User: The target is a DUF3467 domain-containing protein from Planctomycetota, and the sequence I have may be just one domain of it. The binder is a 64-residue minibinder. Each step makes one swap in the best design so far, which I'll call the current lead.
Target sequence: MIDPPPPDNSADEPSANEGPQSQEIRHSHIGALVPTHVARGVFTTGAVVLQGQHEFILDFLLRMQQPQQVVARVVMPPTVVNQFIHALQENINRYEDRFGPIHMPTIPNQNQQQRQSAQDLYESLKISDDVQSGTYANAVMIGHSPTEFSFDFITTFFPRSSVSQRVFMASANARRLLDSLNHSFQQFQQRLQNPPPPHDNDVNPPDFNTSEGDWPPGL
Starting binder sequence: MRIELLPDGYIVVRVYDDDADITKAELFEKALRLMREYRKRYPDRNLIYVVPSPNLSVVLEDRP

Computed backbone of the complex, before any changes:
Amino acid sequence: MIDPPPPDNSADEPSANEGPQSQEIRHSHIGALVPTHVARGVFTTGAVVLQGQHEFILDFLLRMQQPQQVVARVVMPPTVVNQFIHALQENINRYEDRFGPIHMPTIPNQNQQQRQSAQDLYESLKISDDVQSGTYANAVMIGHSPTEFSFDFITTFFPRSSVSQRVFMASANARRLLDSLNHSFQQFQQRLQNPPPPHDNDVNPPDFNTSEGDWPPGL
Amino acid sequence: MRIELLPDGYIVVRVYDDDADITKAELFEKALRLMREYRKRYPDRNLIYVVPSPNLSVVLEDRP
Repeated sequence: MIDPPPPDNSADEPSANEGPQSQEIRHSHIGALVPTHVARGVFTTGAVVLQGQHEFILDFLLRMQQPQQVVARVVMPPTVVNQFIHALQENINRYEDRFGPIHMPTIPNQNQQQRQSAQDLYESLKISDDVQSGTYANAVMIGHSPTEFSFDFITTFFPRSSVSQRVFMASANARRLLDSLNHSFQQFQQRLQNPPPPHDNDVNPPDFNTSEGDWPPGL
Repeated sequence: MRIELLPDGYIVVRVYDDDADITKAELFEKALRLMREYRKRYPDRNLIYVVPSPNLSVVLEDRP
């Protein structure tokens, strides 16, 4: 069940002290707006985390059919990703305190050596034009039930915060997402400590590093 | 409540809410109230608010 914002619509308050006719503009105190086209959310069964120098890209996959499909793309600042990782770890810990350890199914014949470039991986994925553009998020709400995790990715742009993307996944996949984020963030931190040399033909966007983690194969 | 200075100059404000029945809207509204309060205290700093509850967690960035 999606929680709607409260029905209170007193977003802007005029100045309490009477002065010249001006109105102070304030950020709304009502929770995030959930646009109707976002409220339904998308169920996902995998994720790929890409990191560049200045941003992370979280691509959420539906892996139930071929070709596998990117169904949501979220762009986040690295500092928010760092705190998202910690918050997700703690939320998973609370889940396990309440419901027991997340069951991680054993995947038969998992002897794959998996090293792929981002380009090779994305050649095998479907990504529609309207997903390719992605959505920004500088906030995130994590939630869980006994069987699923939810993620509301949120922008806090004036005048009101808004959910830009809503994602659901099974509890096992939330742990896989955490592992992918940790792996990707460690690579990001290593790049900050050991920056690559500048390269001469940097006229296109740089390649992103990818981290899939230990995701099971699709169907 | 905890306040932490990160190496990149961000300040993290962390407040746990132990209400297992708090809604998404209520918890996010709490994070926004923290943002209003702490923006006044630190008008020029980059801030992040982290508000966990038993089943929900909010991470919210605030740039000046």
What does the site look like?

Advisor: The site combines an exposed strand, target residues Asn138 to His144, with a neighbouring helix that offers Thr79, Gln83, Glu90, Asn91 and Arg94. The binder's strand 4 pairs backbone to backbone with the target strand, while its helix 1 covers Met141 and reaches Asp152 and the stretch around Gly31. The site is therefore part greasy, part charged. These structures and outcomes are all computed, not measured in any assay, so whether any of these designs really binds is unknown.

User: Start with P52D. Pro52 is in the binder's strand 3, against the target's Arg94. With respect to the target, is this variant predicted to bind more tightly than the current lead?

Advisor: No, predicted binding is essentially unchanged, so Pro52 stays. Proline only packs against Arg94; aspartate keeps that packing and adds a salt bridge to the same arginine. Elsewhere, though, the binder's Arg14 loses its salt bridge with the target's Glu90. One ionic contact appears as another goes, which may be why the swap gains nothing.

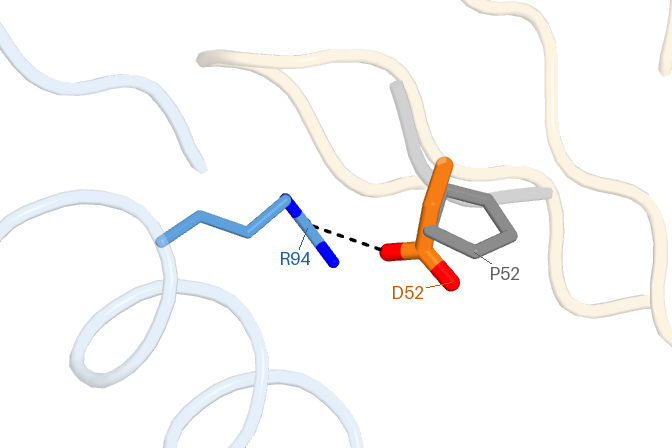
Close-up of P52D near the target's Arg94, with the old side chain in gray, the new one in orange and the target residue in blue. In every panel, a dashed line is a polar contact in that particular model; only those that persist from model to model count as bonds in the text.

User: Next is E61D, at the end of strand 4. The charge stays and the side chain gets shorter. In terms of predicted binding, is it an improvement or a regression?

Advisor: A regression, a plain one, and Glu61 stays. Both residues pack on the target's Val80 and Asn138 and keep the backbone pairing with Asn138. Nearby, the binder's Asp8 loses its hydrogen bond to Thr79, while Tyr10 gains one to the same residue. Since the charge is the same, the likeliest culprit is the lost length, though the contacts at position 61 itself hardly change.

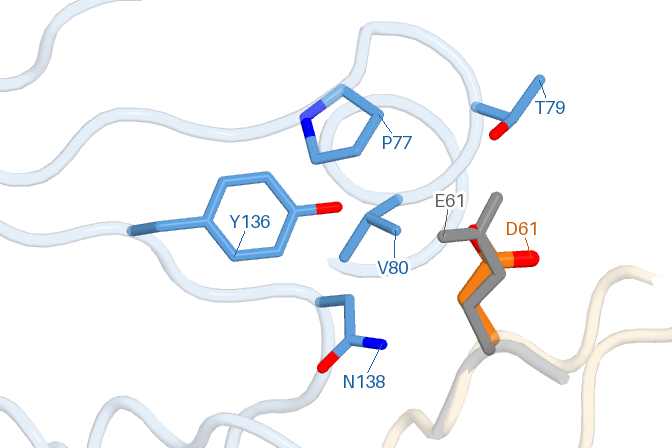
Close-up of E61D with the target's Pro77, Thr79, Val80, Tyr136 and Asn138.

User: Now S53W. Ser53 is in the loop before strand 4, only just within reach of the target's Arg94. Is this variant predicted to be a stronger or weaker binder than the current lead?

Advisor: Weaker, by a large margin, so Ser53 stays. Tryptophan's backbone does pick up a hydrogen bond to Arg94, but the binder's Lys24 loses both its packing on Met141 and its salt bridge with Asp152. A plausible reading is that so bulky a side chain doesn't suit this loop and disturbs contacts made elsewhere.

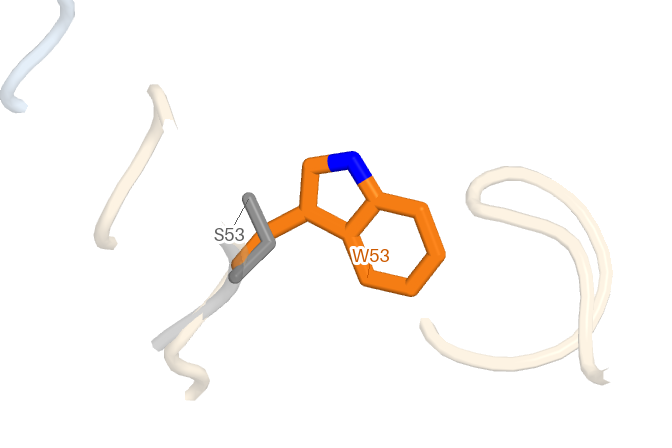
Close-up of S53W, where no target residue is close enough to be drawn.

User: The next step is M35L, in helix 1, trading one greasy side chain for another of similar size. Up, down or flat for predicted binding?

Advisor: Down, and far down. Met35 is kept. Neither methionine nor leucine makes a steady contact with the target, so the interface doesn't explain the drop. The swap may act through the binder's own fold, but nothing here confirms that.

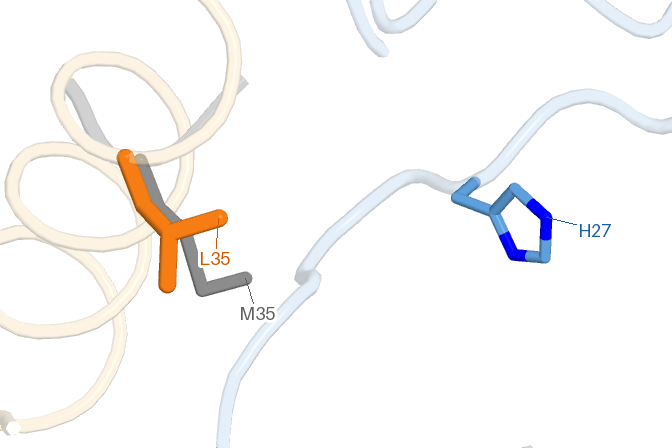
Close-up of M35L with the target's His27.

User: Back to position 53, this time with S53R. I wonder if you could help me understand its effect on how well the binder is predicted to recognise the target.

Advisor: Predicted recognition suffers badly, and Ser53 stays again. Like serine, arginine comes only marginally near Arg94, but the whole binder shifts on the target. Asp8 loses its hydrogen bond to Thr79, and Glu61 gives up packing on Asn138 for a hydrogen bond to Thr79. Size is a likely problem, as it could be for tryptophan, and a positive charge near the target's Arg94 is unlikely to help.

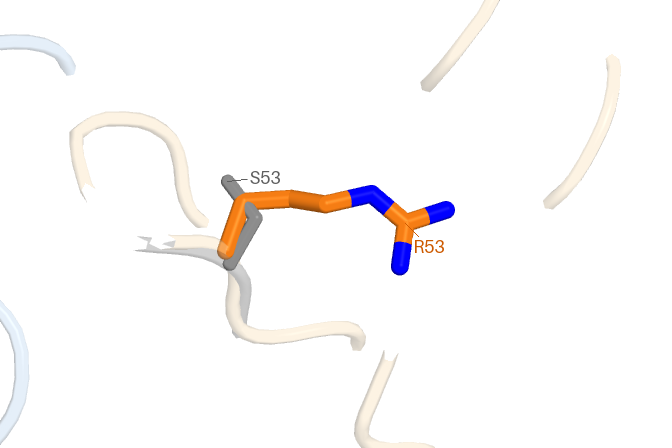
Close-up of S53R in the starting design, where no target residue is close enough to be drawn.

User: Next door is Pro54, loosely placed near the target's Arg94, Arg98 and His144. Is the P54G variant worth synthesizing if my goal is tighter binding?

Advisor: No, it is predicted to bind much worse, so the proline stays. The contacts alone wouldn't suggest it: glycine's backbone gains a hydrogen bond to Arg94, the binder's Leu56 does the same, and Asn55 gains one to the backbone of His144. The listed loss is Asp8's hydrogen bond to Thr79. Glycine is far more flexible than proline, so a loosened loop is a reasonable suspicion.

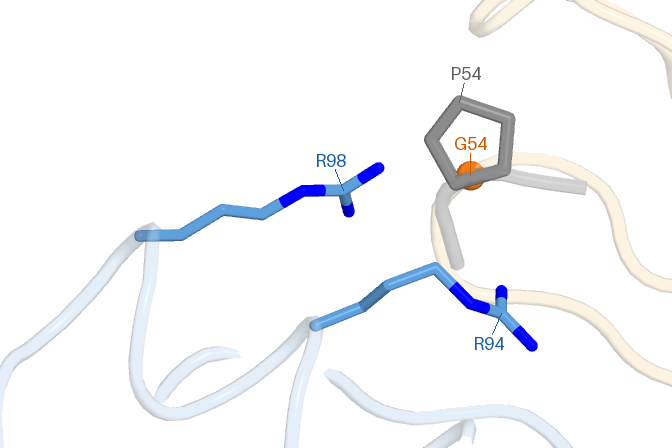
Close-up of P54G with the target's Arg94 and Arg98, the old binder laid onto the new pose.

User: Now V12L, in strand 2. Val12 lies at the edge of the interface, close to the target's Gln83. Is this variant predicted to bind more tightly than the current lead?

Advisor: Yes, it is predicted to bind more tightly, so V12L is carried forward and the current lead now has Leu12. At position 12 itself little changes, as both side chains only skirt Gln83. The gains are elsewhere: the binder's Glu29 packs on His29, Ile48 packs on Val80, and the backbone of Pro54 hydrogen-bonds to Arg94. Leucine's extra greasy bulk may help settle the surrounding binder residues, though that is an inference.

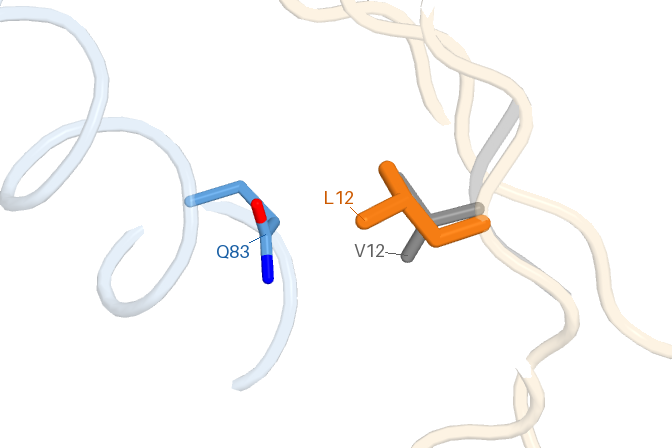
Close-up of V12L with the target's Gln83.

User: With Leu12 in place, the next step is S57E, in the middle of strand 4. Ser57 hydrogen-bonds to the target's Asn91 and Arg94, packs on Ile142 and pairs with it through the backbone. In predicted binding, an improvement or a regression?

Advisor: A regression, and a large one, so Ser57 stays. With glutamate the prediction no longer settles on a trustworthy placement of the binder, so there are no new contacts to compare. A negative charge might have been expected to like Arg94, but glutamate is much larger than serine, and the spot seems to suit something small.

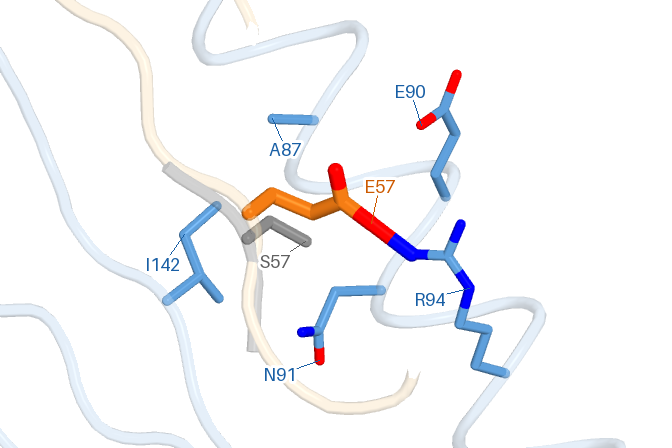
Close-up of S57E with the target's Ala87, Glu90, Asn91, Arg94 and Ile142.

User: Then N55G, in the loop leading into strand 4. Asn55 packs on the target's His144 and pairs with it through the backbone. Is this variant predicted to be a stronger or weaker binder than the current lead?

Advisor: Neither; it is predicted to be about on par, and Asn55 is kept. Glycine loses both contacts with His144, and its backbone hydrogen-bonds to Asn91 instead. The binder's Arg36 also lets go of the target's His29. The new backbone bond may offset part of what is lost, and the asparagine side chain looks dispensable here.

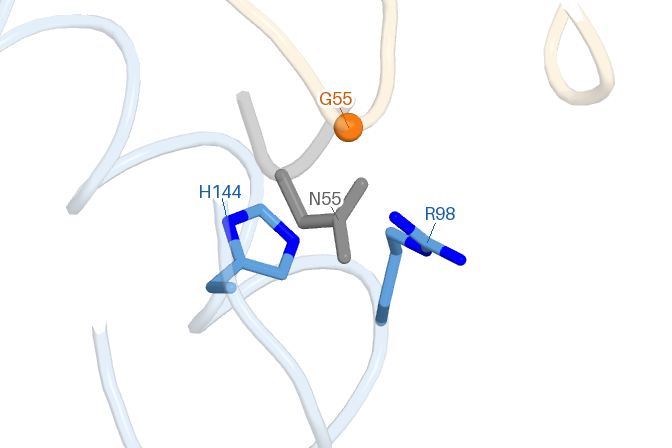
Close-up of N55G with the target's Arg98 and His144.

User: K24D is next, in helix 1. Lys24 packs on the target's Met141 and forms a salt bridge with Asp152, though Arg166 is also close by. Up, down or flat for predicted binding?

Advisor: Down, sharply, and Lys24 stays. Aspartate holds no steady contact with the target. The helix loses more besides: Leu27 comes off Met141 and Phe28 off Gly31. New contacts from Leu12 to Gln83 and from the backbone of Pro54 to Arg98 don't make up for it. Reversing the charge replaces attraction to Asp152 with likely repulsion, which fits the drop.

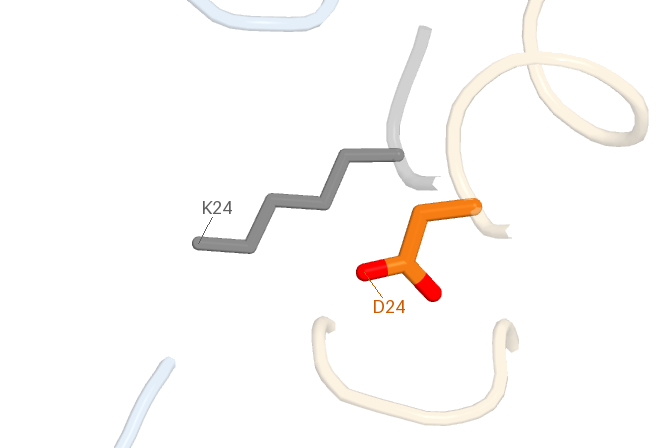
Close-up of K24D, the old binder laid onto the new pose, where no target residue is close enough to be drawn.

User: Position 61 comes up again with E61K. In the current lead, Glu61 packs on the target's Pro77, Thr79, Val80 and Asn138. I wonder if you could help me understand how this swap affects predicted recognition of the target.

Advisor: Predicted recognition looks essentially the same, so the glutamate is kept. Lysine preserves all four packing contacts and the backbone pairing with Asn138. At the chain's end, Pro64 gains packing on Phe157, while Leu60 loses its packing on Thr156. Lysine tolerated and aspartate not suggests that a long side chain matters more here than the sign of its charge.

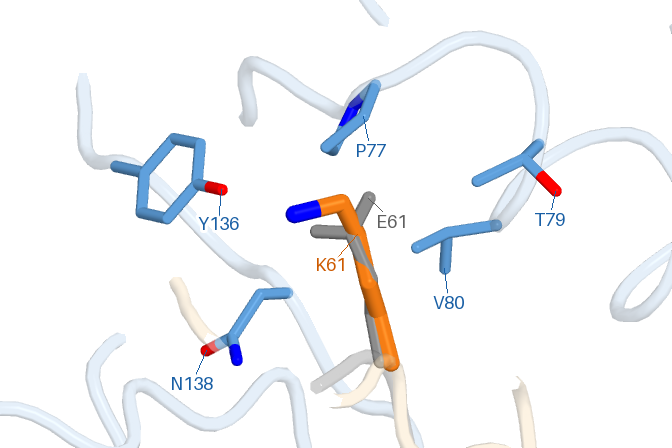
Close-up of E61K with the target's Pro77, Thr79, Val80, Tyr136 and Asn138.

User: S53R now gets a second test, this time alongside Leu12. In the current lead, the backbone of Ser53 hydrogen-bonds to Arg94. Is this variant worth synthesizing if my goal is tighter binding?

Advisor: No, it is again predicted to bind much worse, and Ser53 stays. The backbone hydrogen bond to Arg94 disappears, as does the one from Pro54, and Leu56 loses its packing on Met141. Phe28 gains packing on Ala139 and Met141, without rescuing the result. The same swap fails in the predictions with either residue at position 12, which strengthens the case against a large, positive side chain here.

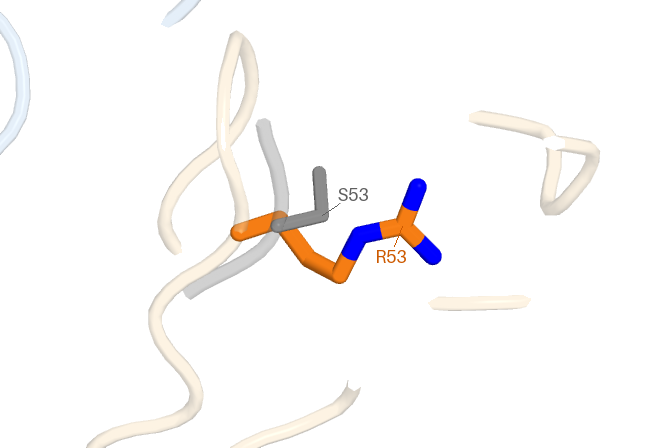
Close-up of S53R in the design carrying Leu12, where no target residue is close enough to be drawn.

User: Back to Ser57, with S57G, which removes the side chain altogether. Is this variant predicted to bind more tightly than the current lead?

Advisor: No; predicted binding is plainly weaker, so the serine stays. Glycine keeps the backbone pairing with Ile142 but loses the packing on it and the hydrogen bonds to Asn91 and Arg94. Asn55 gains a hydrogen bond to Arg98, while Arg36 loses its contacts with His29. Together with S57E, this suggests a side chain that is small but still able to hydrogen-bond.

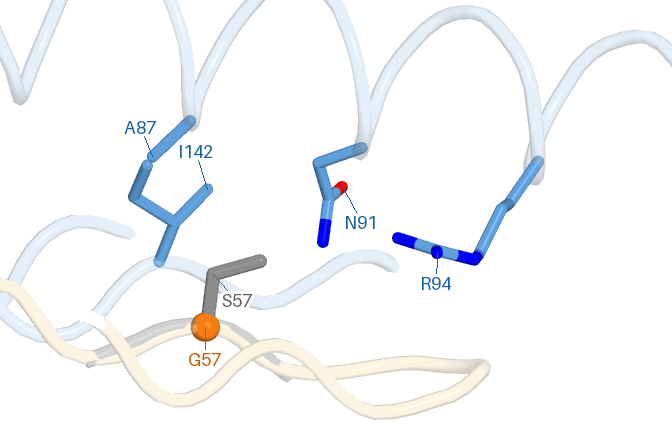
Close-up of S57G with the target's Ala87, Asn91, Arg94 and Ile142.

User: Pro54 also gets another try, with P54I. In the current lead its backbone hydrogen-bonds to Arg94. In predicted binding, an improvement or a regression?

Advisor: A regression, again a large one, so Pro54 stays. No dependable placement of the binder emerges with isoleucine, so contacts can't explain the result. Glycine and isoleucine differ greatly in size, yet both do badly in the predictions. What they share is the absence of proline's rigid ring, which may be what this loop needs.

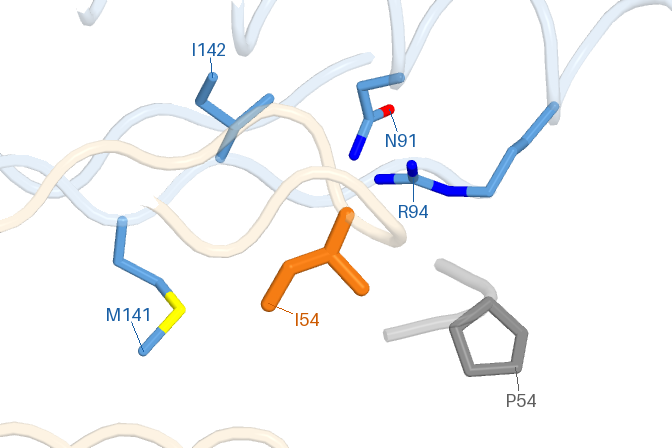
Close-up of P54I with the target's Asn91, Arg94, Met141 and Ile142, the variant laid onto the earlier design's pose.

User: Next is V58L, in strand 4, where Val58 packs on the target's Met141. Is this variant predicted to be a stronger or weaker binder than the current lead?

Advisor: Stronger, so V58L is carried forward, and the current lead now has Leu12 and Leu58. Leucine packs on Met141 just as valine does, and its larger greasy surface probably suits that partner better. Asn55 gains a hydrogen bond to Arg98. The binder's Glu29 and Arg36 both lose their contacts with His29, so those seem to matter less.

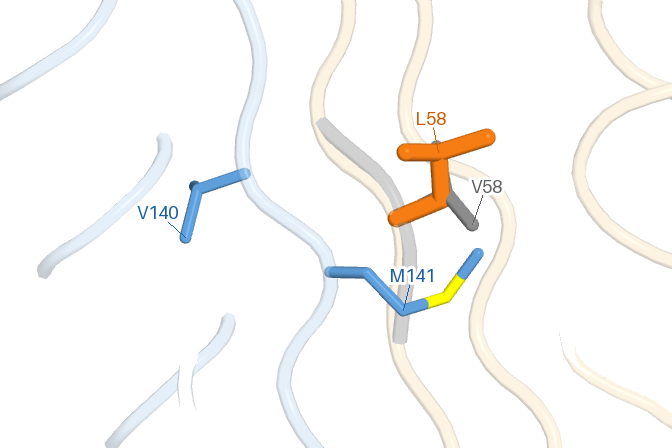
Close-up of V58L with the target's Val140 and Met141.

User: Now F28T, in helix 1. Phe28 packs on the target's Gly31, Ala32, Ile154 and Ser161. Up, down or flat for predicted binding?

Advisor: Flat, so Phe28 is kept. Threonine still packs on Gly31 and Ala32 but is too small to hold Ile154 and Ser161. In return, Lys24 packs on Asp152, Glu29 hydrogen-bonds to the backbone of Gly31, and Leu56 packs on Met141. Those gains may balance the lost aromatic surface.

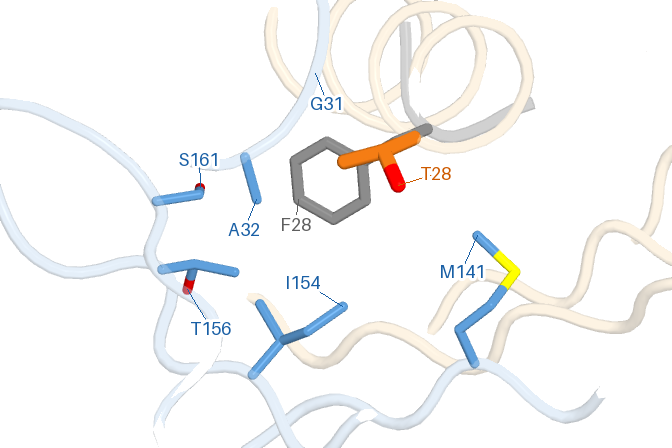
Close-up of F28T with the target's Gly31, Ala32, Met141, Ile154, Thr156 and Ser161.

User: So which design comes out best overall?

Advisor: The one with V12L + V58L, which is predicted to bind better than the starting design.
Final binder sequence: MRIELLPDGYILVRVYDDDADITKAELFEKALRLMREYRKRYPDRNLIYVVPSPNLSLVLEDRP

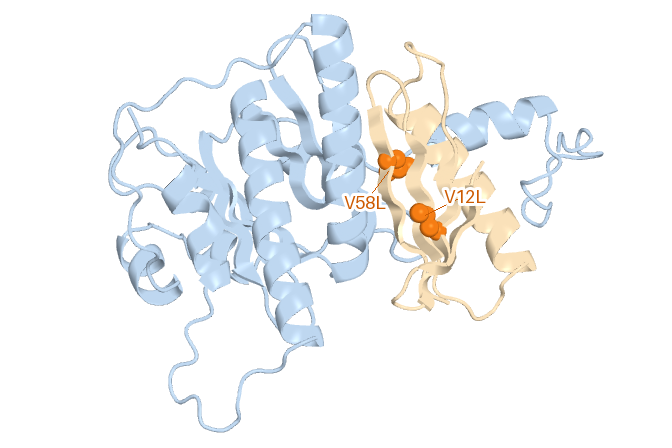
The whole final complex, with the target in pale blue, the binder in pale orange and the side chains that differ from the start as orange spheres.

User: What, then, does this target want from a binder?

Advisor: The predictions favor a strand that pairs with the target's Asn138 to His144, backed by a helix over Met141. On that strand, position 57 wants a small side chain that can hydrogen-bond, because serine does better than glycine or glutamate. Position 58 favors leucine over valine against Met141, and position 61 seems to want length, from either glutamate or lysine. On the helix, position 24 calls for a positive charge to meet Asp152.

The loop near Arg94 is the sensitive part. Position 53 should stay small, since tryptophan and arginine both do badly, and position 54 should stay proline. Leucine at position 12 helps in the predictions, though its direct contact with the target is slight. Methionine at position 35 is best left alone, for reasons the contacts don't reveal.

Positions 28, 52 and 55 look more forgiving, at least to the one swap tried at each. What to avoid is bulk at 53, a negative charge at 24, and counting on an added salt bridge to Arg94, which brought no predicted gain at position 52.